# Designing a nanobody against a MerR family regulator

The target is a MerR family transcriptional regulator from Solirubrobacterales.

Target sequence: MEEHITVAEVARRTEFAVSHIRYYERAGLLPHPLRIGRQLRYPISVLDRIRGIAEAREAGLSLAEIRELSELRERLAARRPMAVAHRPAR

Starting nanobody, numbered sequentially along the chain: QVQLVESGGGLVQAGGSLRLSCAASGFTDPIFVVAWYRQAPGKEREWVAAIILVRDTIKYADSVKGRFTISRDNAKNTVYLQMNSLKPEDTAVYYCYVISQRNYWGQGTQVTVSA

This is the structural model for those sequences.
Amino acid sequence: MEEHITVAEVARRTEFAVSHIRYYERAGLLPHPLRIGRQLRYPISVLDRIRGIAEAREAGLSLAEIRELSELRERLAARRPMAVAHRPAR
Amino acid sequence: QVQLVESGGGLVQAGGSLRLSCAASGFTDPIFVVAWYRQAPGKEREWVAAIILVRDTIKYADSVKGRFTISRDNAKNTVYLQMNSLKPEDTAVYYCYVISQRNYWGQGTQVTVSA
Repeated sequence: MEEHITVAEVARRTEFAVSHIRYYERAGLLPHPLRIGRQLRYPISVLDRIRGIAEAREAGLSLAEIRELSELRERLAARRPMAVAHRPAR
Repeated sequence: QVQLVESGGGLVQAGGSLRLSCAASGFTDPIFVVAWYRQAPGKEREWVAAIILVRDTIKYADSVKGRFTISRDNAKNTVYLQMNSLKPEDTAVYYCYVISQRNYWGQGTQVTVSA
């Protein structure tokens, strides 16, 4: 089970405002948080996702372009069920 | 194996020109974005220009607009950065950055612009 951290801790480690983190999540660029009590918690992998978004934004991509890129990457990763490629053994 | 090879750096007088190349090899997945970054000694790395290959969209930092031009040669799997009207402030190591299934950095090429 992947560790989850508070949105406050995400903000502290990435130096992003909580509002920016929430904005990226609502834009579909981050995984949905878990609500535990009154706190939103994100999987710790969100730290790398935020860094990647920042790098893509610095490379001049819009949020729409970053979302399209993420969708292309997901489709590319999913195409591994193709008939001829080496597949992971059980 | 994936390789990014930058070339074309060197020493040039202010007002001169250089053309940088980023040659990509060993990629089994599509390349989505090629960007150029630069880093001067003691400074943070900064974005310079990018081409979004799937849309043929080109973007520039304000500091280089009108002086730098990014282009590509698909036959050679190479992206170029034409740098004209160079200034001493353009002195830096220039890095190629590629966004594919993973993100990749080149090792950099030195550009030095003398007064």

All structures and binding effects here come from computation, and none has been measured in an experiment.

## CDR1 and the target's leucines

Round 1 makes F32E+S100D in the nanobody. F32 lies against target L69, L72 and R73, while the backbone of S100 hydrogen-bonds to that same arginine. The pair is predicted to weaken binding, so the starting design remains the running best. The variant has no reliable modelled position, but placing a charge against two leucines is plausibly costly.

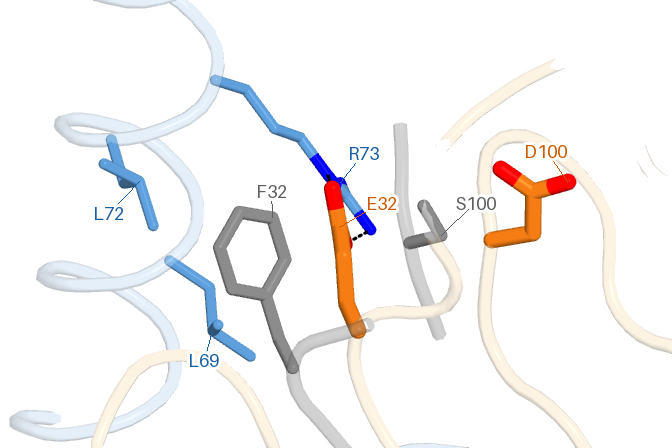
F32E+S100D near target L69, L72 and R73, with old side chains gray, new ones orange and target residues blue. The close-ups each come from a single predicted structure, whose polar contacts are dashed; only those that persist from model to model count as bonds in the text.

Round 2 tries F32Y+K59Y. Besides the ring on the leucines, this replaces a lysine that touches target G60, hydrogen-bonds to its backbone and forms a salt bridge with target E65. The modelled interaction gets weaker. The new contacts are uncertain; either a hydroxyl near the leucines or the lost charge pair could be responsible.

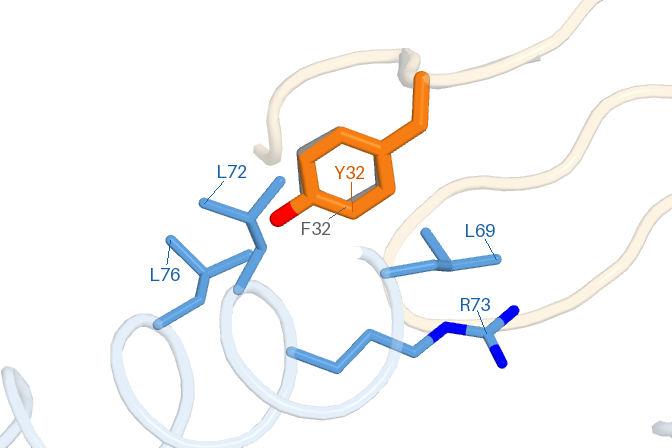
F32Y, overlaid on the earlier pose, beside target L69, L72, R73 and L76.

## CDR2 and target E68

Round 3 makes V34T+R55S+R102G. V34 has no consistent partner, R55 forms a salt bridge with target E68, and R102 grazes target R73. Predicted binding is essentially unchanged, and the starting design stays.

S55 now touches and hydrogen-bonds to target E65, the backbones of G102 and Q101 bond to target R73, and T34 remains unengaged. Binder Y37 loses its hydrogen bond to the backbone of target E55. Gains and losses may cancel, suggesting that the R55 salt bridge is replaceable.

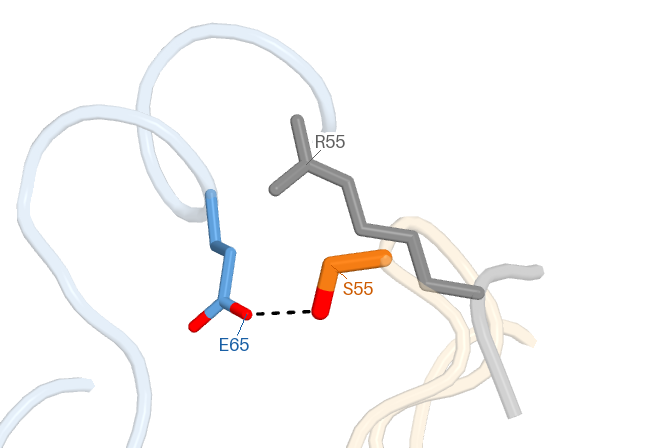
R55S beside target E65, with the old binder overlaid on the new pose.

## The loops around target L76 and E55

Round 4 combines D29W+P30D+Q101W+N103Q. D29, P30 and Q101 all rest on target L76; D29 also pairs with target R80, and N103 hydrogen-bonds to target R73. Together the mutations are predicted to impair binding. No dependable pose emerges, and removal of the D29 salt bridge is only one possible cause.

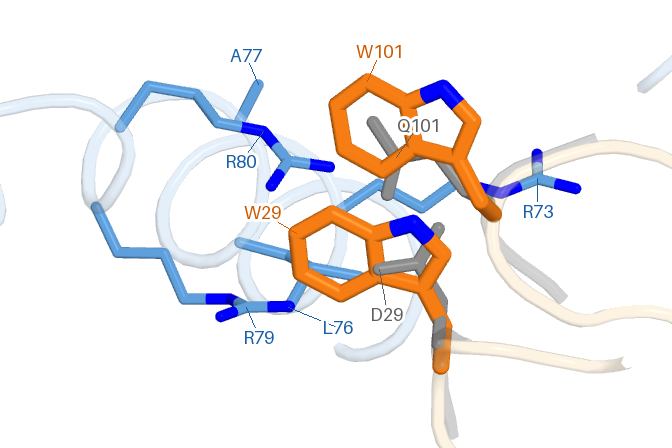
D29W+Q101W, overlaid on the earlier pose, near target R73, L76, A77, R79 and R80.

Round 5 makes Y97K+Q101Y. Y97 hydrogen-bonds to target E55, and Q101 leans on target L76. The modelled interaction gets much stronger, and this variant becomes the running best.

Y101 spreads across target L76, A77 and R80 and makes a backbone hydrogen bond to target R73. K97 only brushes target E55, whose backbone loses its bond to binder Y37. The broad tyrosine ring probably helps by covering more surface, although a lysine near an acid may also contribute.

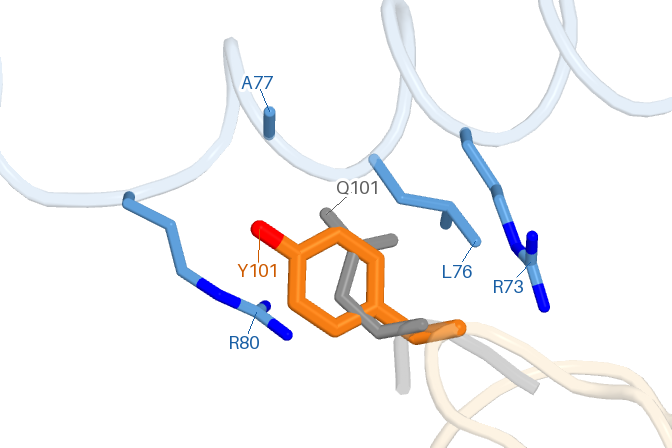
Q101Y with target R73, L76, A77 and R80.

Round 6 applies D29W+P30V+S100R to this new design. D29 and P30 contact target L76, D29 pairs with target R80, and the S100 backbone bonds to target R73. Binding is predicted to weaken sharply. The geometry is unresolved, but D29W again removes a salt bridge, and R100 may be repelled by the target's arginine.

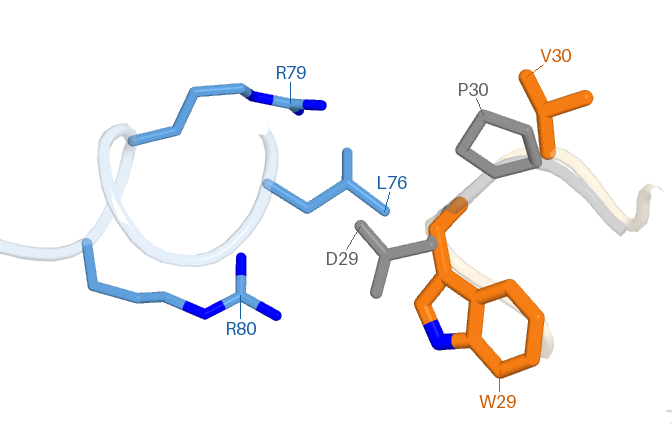
D29W+P30V, overlaid on the earlier pose, near target L76, R79 and R80.

Round 7 tries I52N+K97H+S100D. I52 sits against target L61 and E65, K97 lightly touches target E55, and S100 holds its backbone bond to target R73. This set is predicted to impair binding.

The nanobody shifts. H97 touches and hydrogen-bonds to target E55, and binder F32, V54 and I99 gain packing, but N52 and D100 make only glancing contacts. Binder D29 leaves target L76, Y37 leaves target E58, and W47 loses its bond to the backbone of target A59. The local gains apparently cannot repay these scattered losses.

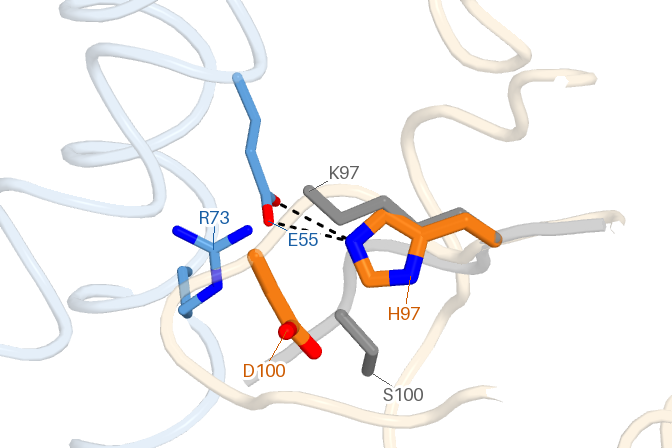
K97H+S100D near target E55 and R73, with the old binder overlaid on the new pose.

Round 8 makes D29E+F32S+S100T. D29 meets target L76 and R80, F32 covers target L69 and L72, and S100 bonds to target R73. The modelled interaction gets far weaker, with no trustworthy placement. Two mutations are conservative, so suspicion falls on the small, polar S32, though its effect is not isolated.

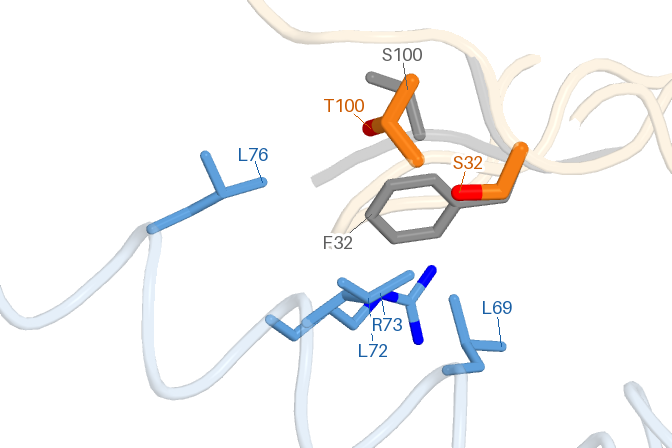
F32S+S100T, overlaid on the earlier pose, near target L69, L72, R73 and L76.

## The target's acidic residues and neighbouring leucines

Round 9 introduces A35L+R55K+K59S. A35 just reaches target A59, R55 pairs with target E68, and K59 engages target G60 and E65. The combination is predicted to weaken binding greatly. The pose is uncertain, but serine cannot keep the K59 salt bridge, and L35 may crowd the interface.

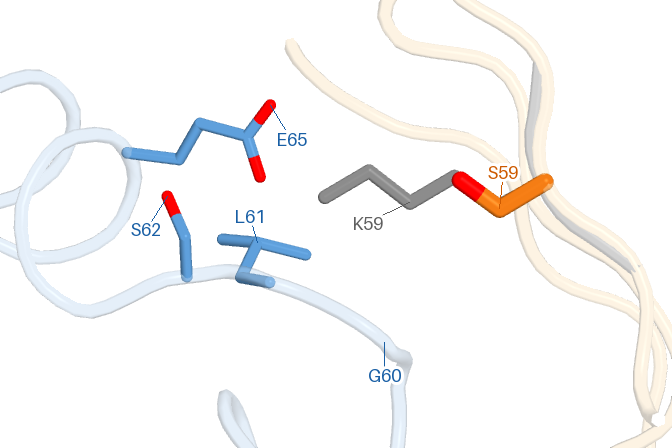
K59S, overlaid on the earlier pose, beside target G60, L61, S62 and E65.

Round 10, R55N+K97N, replaces the partner of target E68 and the lysine grazing target E55. The modelled interaction becomes much weaker, and its contacts cannot be assigned. Removing two positive charges at once may suit this acidic surface poorly.

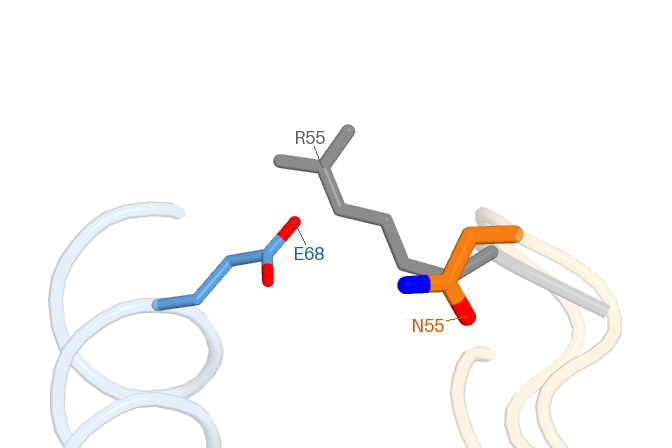
R55N, overlaid on the earlier pose, beside target E68.

Round 11 makes P30G+F32Y+I52V. P30 touches target L76, F32 covers target L69 and L72, and I52 meets target L61 and E65. These mutations are predicted to impair binding severely. Without a settled pose, a looser loop, an added hydroxyl and reduced packing all remain possible explanations.

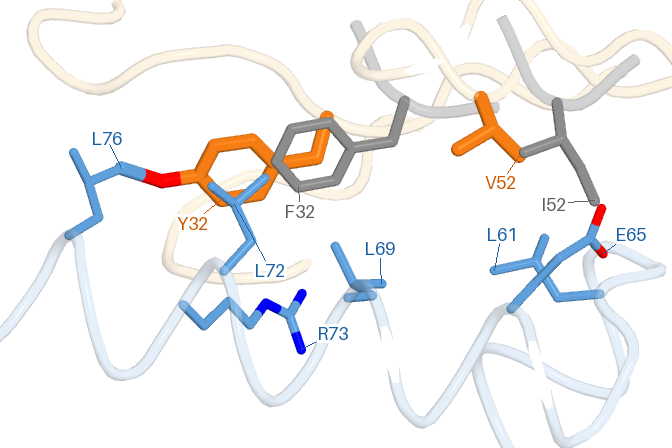
F32Y+I52V with target L61, E65, L69, L72, R73 and L76.

Round 12 combines V54I+R55I+K97Y+Y101S. V54 has no regular contact, R55 pairs with target E68, K97 brushes target E55, and Y101 engages target R73, L76, A77 and R80. Binding is predicted to weaken markedly. No clear arrangement emerges, but serine is probably too small to cover the surface under Y101.

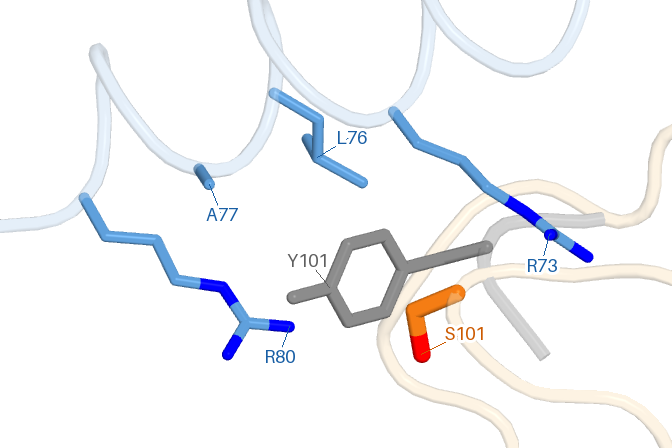
Y101S with target R73, L76, A77 and R80.

Round 13 tries A35S+I99L+Y101F. A35 grazes target A59, I99 rests on target L69, and Y101 lies along the stretch from target R73 to R80. The modelled interaction gets far weaker. There are no reliable contacts to explain so large an effect from such modest mutations; branching at 99 or the tyrosine hydroxyl might matter.

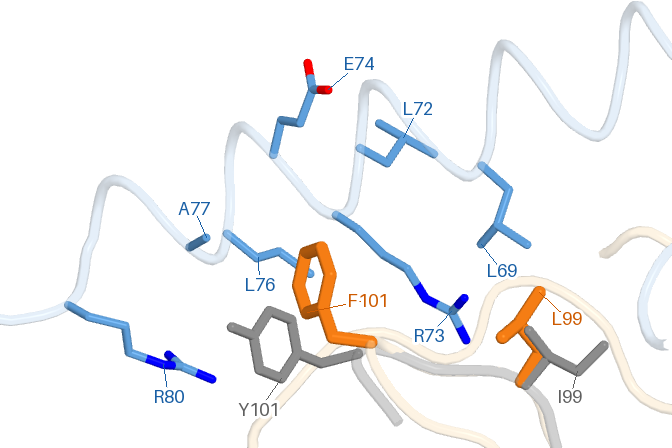
I99L+Y101F, overlaid on the earlier pose, near target L69, R73, L76 and R80.

Round 14 makes F32V+I52Y+R55T+N103S. F32 covers target L69 and L72, I52 meets target L61 and E65, R55 pairs with target E68, and N103 hydrogen-bonds to target E55 and R73. The set is predicted to improve binding, and all four mutations enter the running best.

Y52 keeps the isoleucine's partners and adds packing and a hydrogen bond to target E68, while T55 merely skims target E65. V32 still touches target L69, S103 keeps both partners, and binder K97 and I99 settle against target E55. Tyrosine plausibly takes over the arginine's role, and the smaller residues may allow a closer fit.

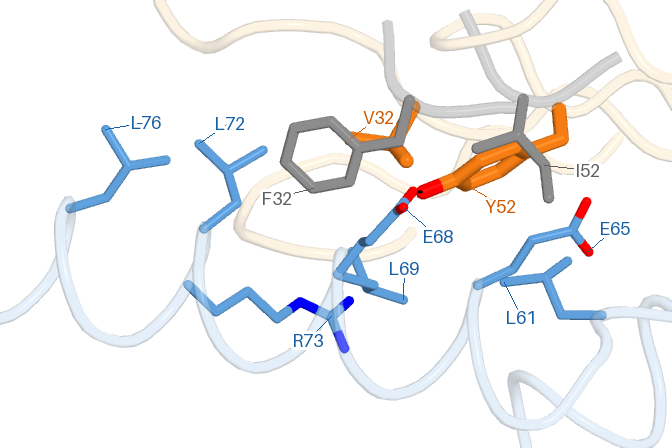
F32V+I52Y with target L61, E65, E68, L69 and L72.

## CDR3 at target E55 and R73, and the CDR2 edge

Round 15 applies T57S+S103N. T57 has slight contact with target E65, and S103 hydrogen-bonds to target E55 and R73. The pair is predicted to weaken binding.

Both new residues keep these contacts, but target E55 loses its packing against binder K97 and I99, along with the salt bridge that K97 makes in the running best. The larger asparagine may hold the loop away from this glutamate.

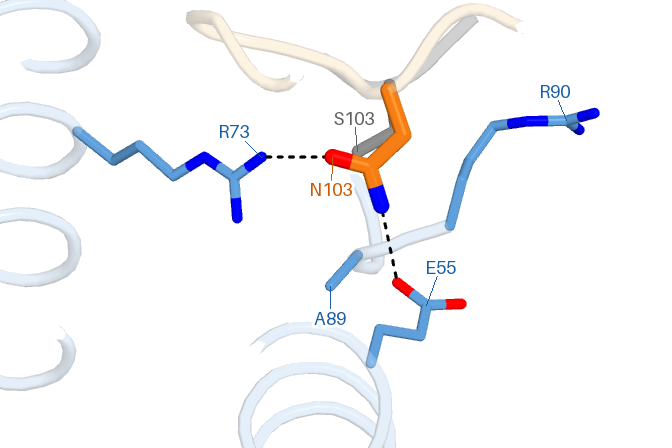
S103N with target E55, R73, A89 and R90.

Round 16 makes I99M+S103R. I99 lies against target E55 and L69, and S103 links target E55 and R73. The modelled interaction gets much weaker and yields no firm pose. Longer side chains may not fit here, and R103 would bring positive charge close to the target's arginine.

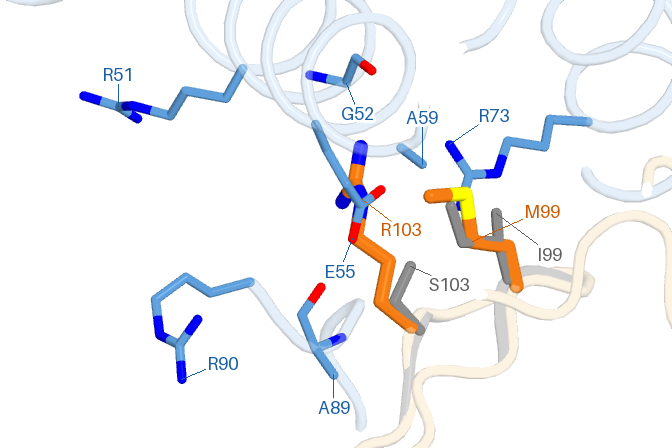
I99M+S103R, overlaid on the earlier pose, near target R51, E55, A59 and R73.

Round 17 tries L53Y+T57S+R102E. L53 has no lasting contact, T57 skims target E65, and R102 grazes target R73. The mutations are predicted to strengthen binding and are carried into the running best.

The contacts do not explain the gain. The new residues engage no more than the old, and binder Y37 and K59 lose hydrogen bonds to the backbones of target A59 and G60, respectively. E102 may relieve repulsion near target R73. T57S appears here too, which hints that S103N was the liability in round 15.

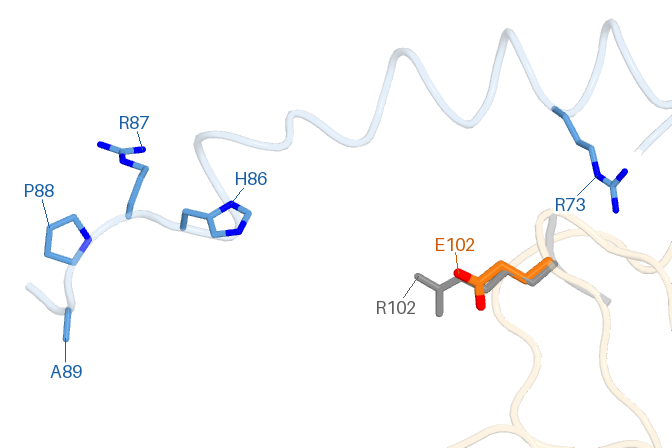
R102E with target R73, H86, R87, P88 and A89.

Round 18 combines D29L+V32S+Y52D+S103D. D29 contacts target L76 and R80, V32 touches target L69, Y52 covers target L61, E65 and E68, and S103 bonds to target E55 and R73. The set is predicted to impair binding heavily. Its placement is uncertain, but it removes a salt bridge and nonpolar surface while probably putting acids beside target glutamates.

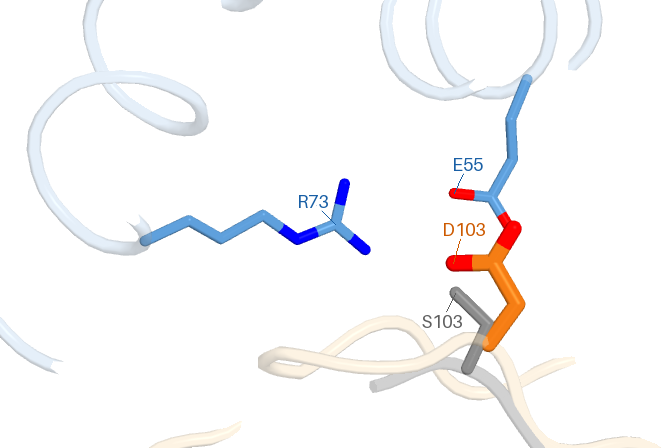
S103D, overlaid on the earlier pose, beside target E55 and R73.

Round 19 makes Y52F+I99Q+S103D. Y52 hydrogen-bonds to target E68 as well as packing, I99 rests on target E55 and L69, and S103 bonds to target E55 and R73. The modelled interaction gets far weaker, leaving the new contacts unresolved. The missing hydroxyl, a polar residue at 99 and an acid near target E55 could each contribute.

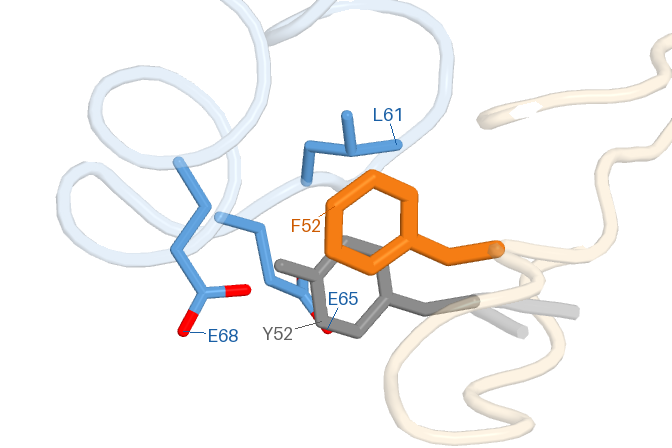
Y52F with target L61, E65 and E68.

## The interface as a whole

The best design overall comes from round 17 and is predicted to bind much more strongly than the starting nanobody. It carries F32V+I52Y+L53Y+R55T+T57S+Y97K+Q101Y+R102E+N103S, and its interface is modelled with confidence.

Final sequence: QVQLVESGGGLVQAGGSLRLSCAASGFTDPIVVVAWYRQAPGKEREWVAAIYYVTDSIKYADSVKGRFTISRDNAKNTVYLQMNSLKPEDTAVYYCKVISYESYWGQGTQVTVSA

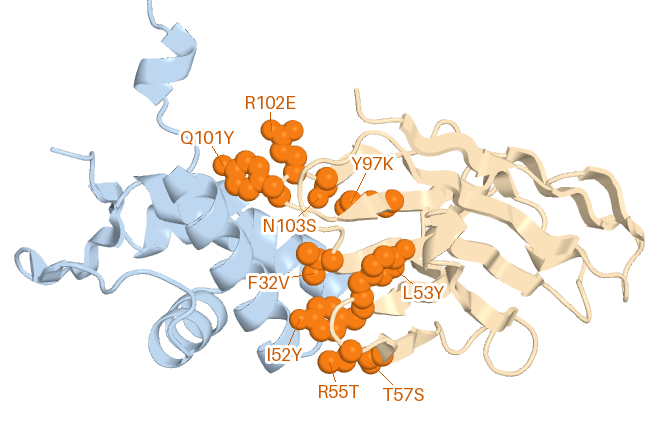
The final complex, with the target pale blue, the binder pale orange and side chains that differ from the start as orange spheres.

Because the mutations come in groups, preferences at single positions are inferences. The predictions favor tyrosine at two binder positions: 101, across target R73, L76, A77 and R80, and 52, over target L61 and E65 with a hydrogen bond to target E68. They also favor compact nonpolar residues on the leucines, with V32 and I99 on target L69 and V33 on target L61. Framework Y37 and W47, never varied, cover target E58 to G60.

Around this packing, the predictions favor complementary charges: D29 for target R80, K59 for target E65 and K97 for target E55. A small, neutral hydrogen-bonding residue suits binder position 103, S100 holds target R73 through its backbone, and an acid at 102 may help. The salt bridge from binder position 55 appears dispensable when other contacts replace it.

The changes to avoid in the binder, by these predictions, are polar groups at 32, smaller side chains at 52 or 101, bulk or charge at 103, and replacement of D29, K59, I99 or S100.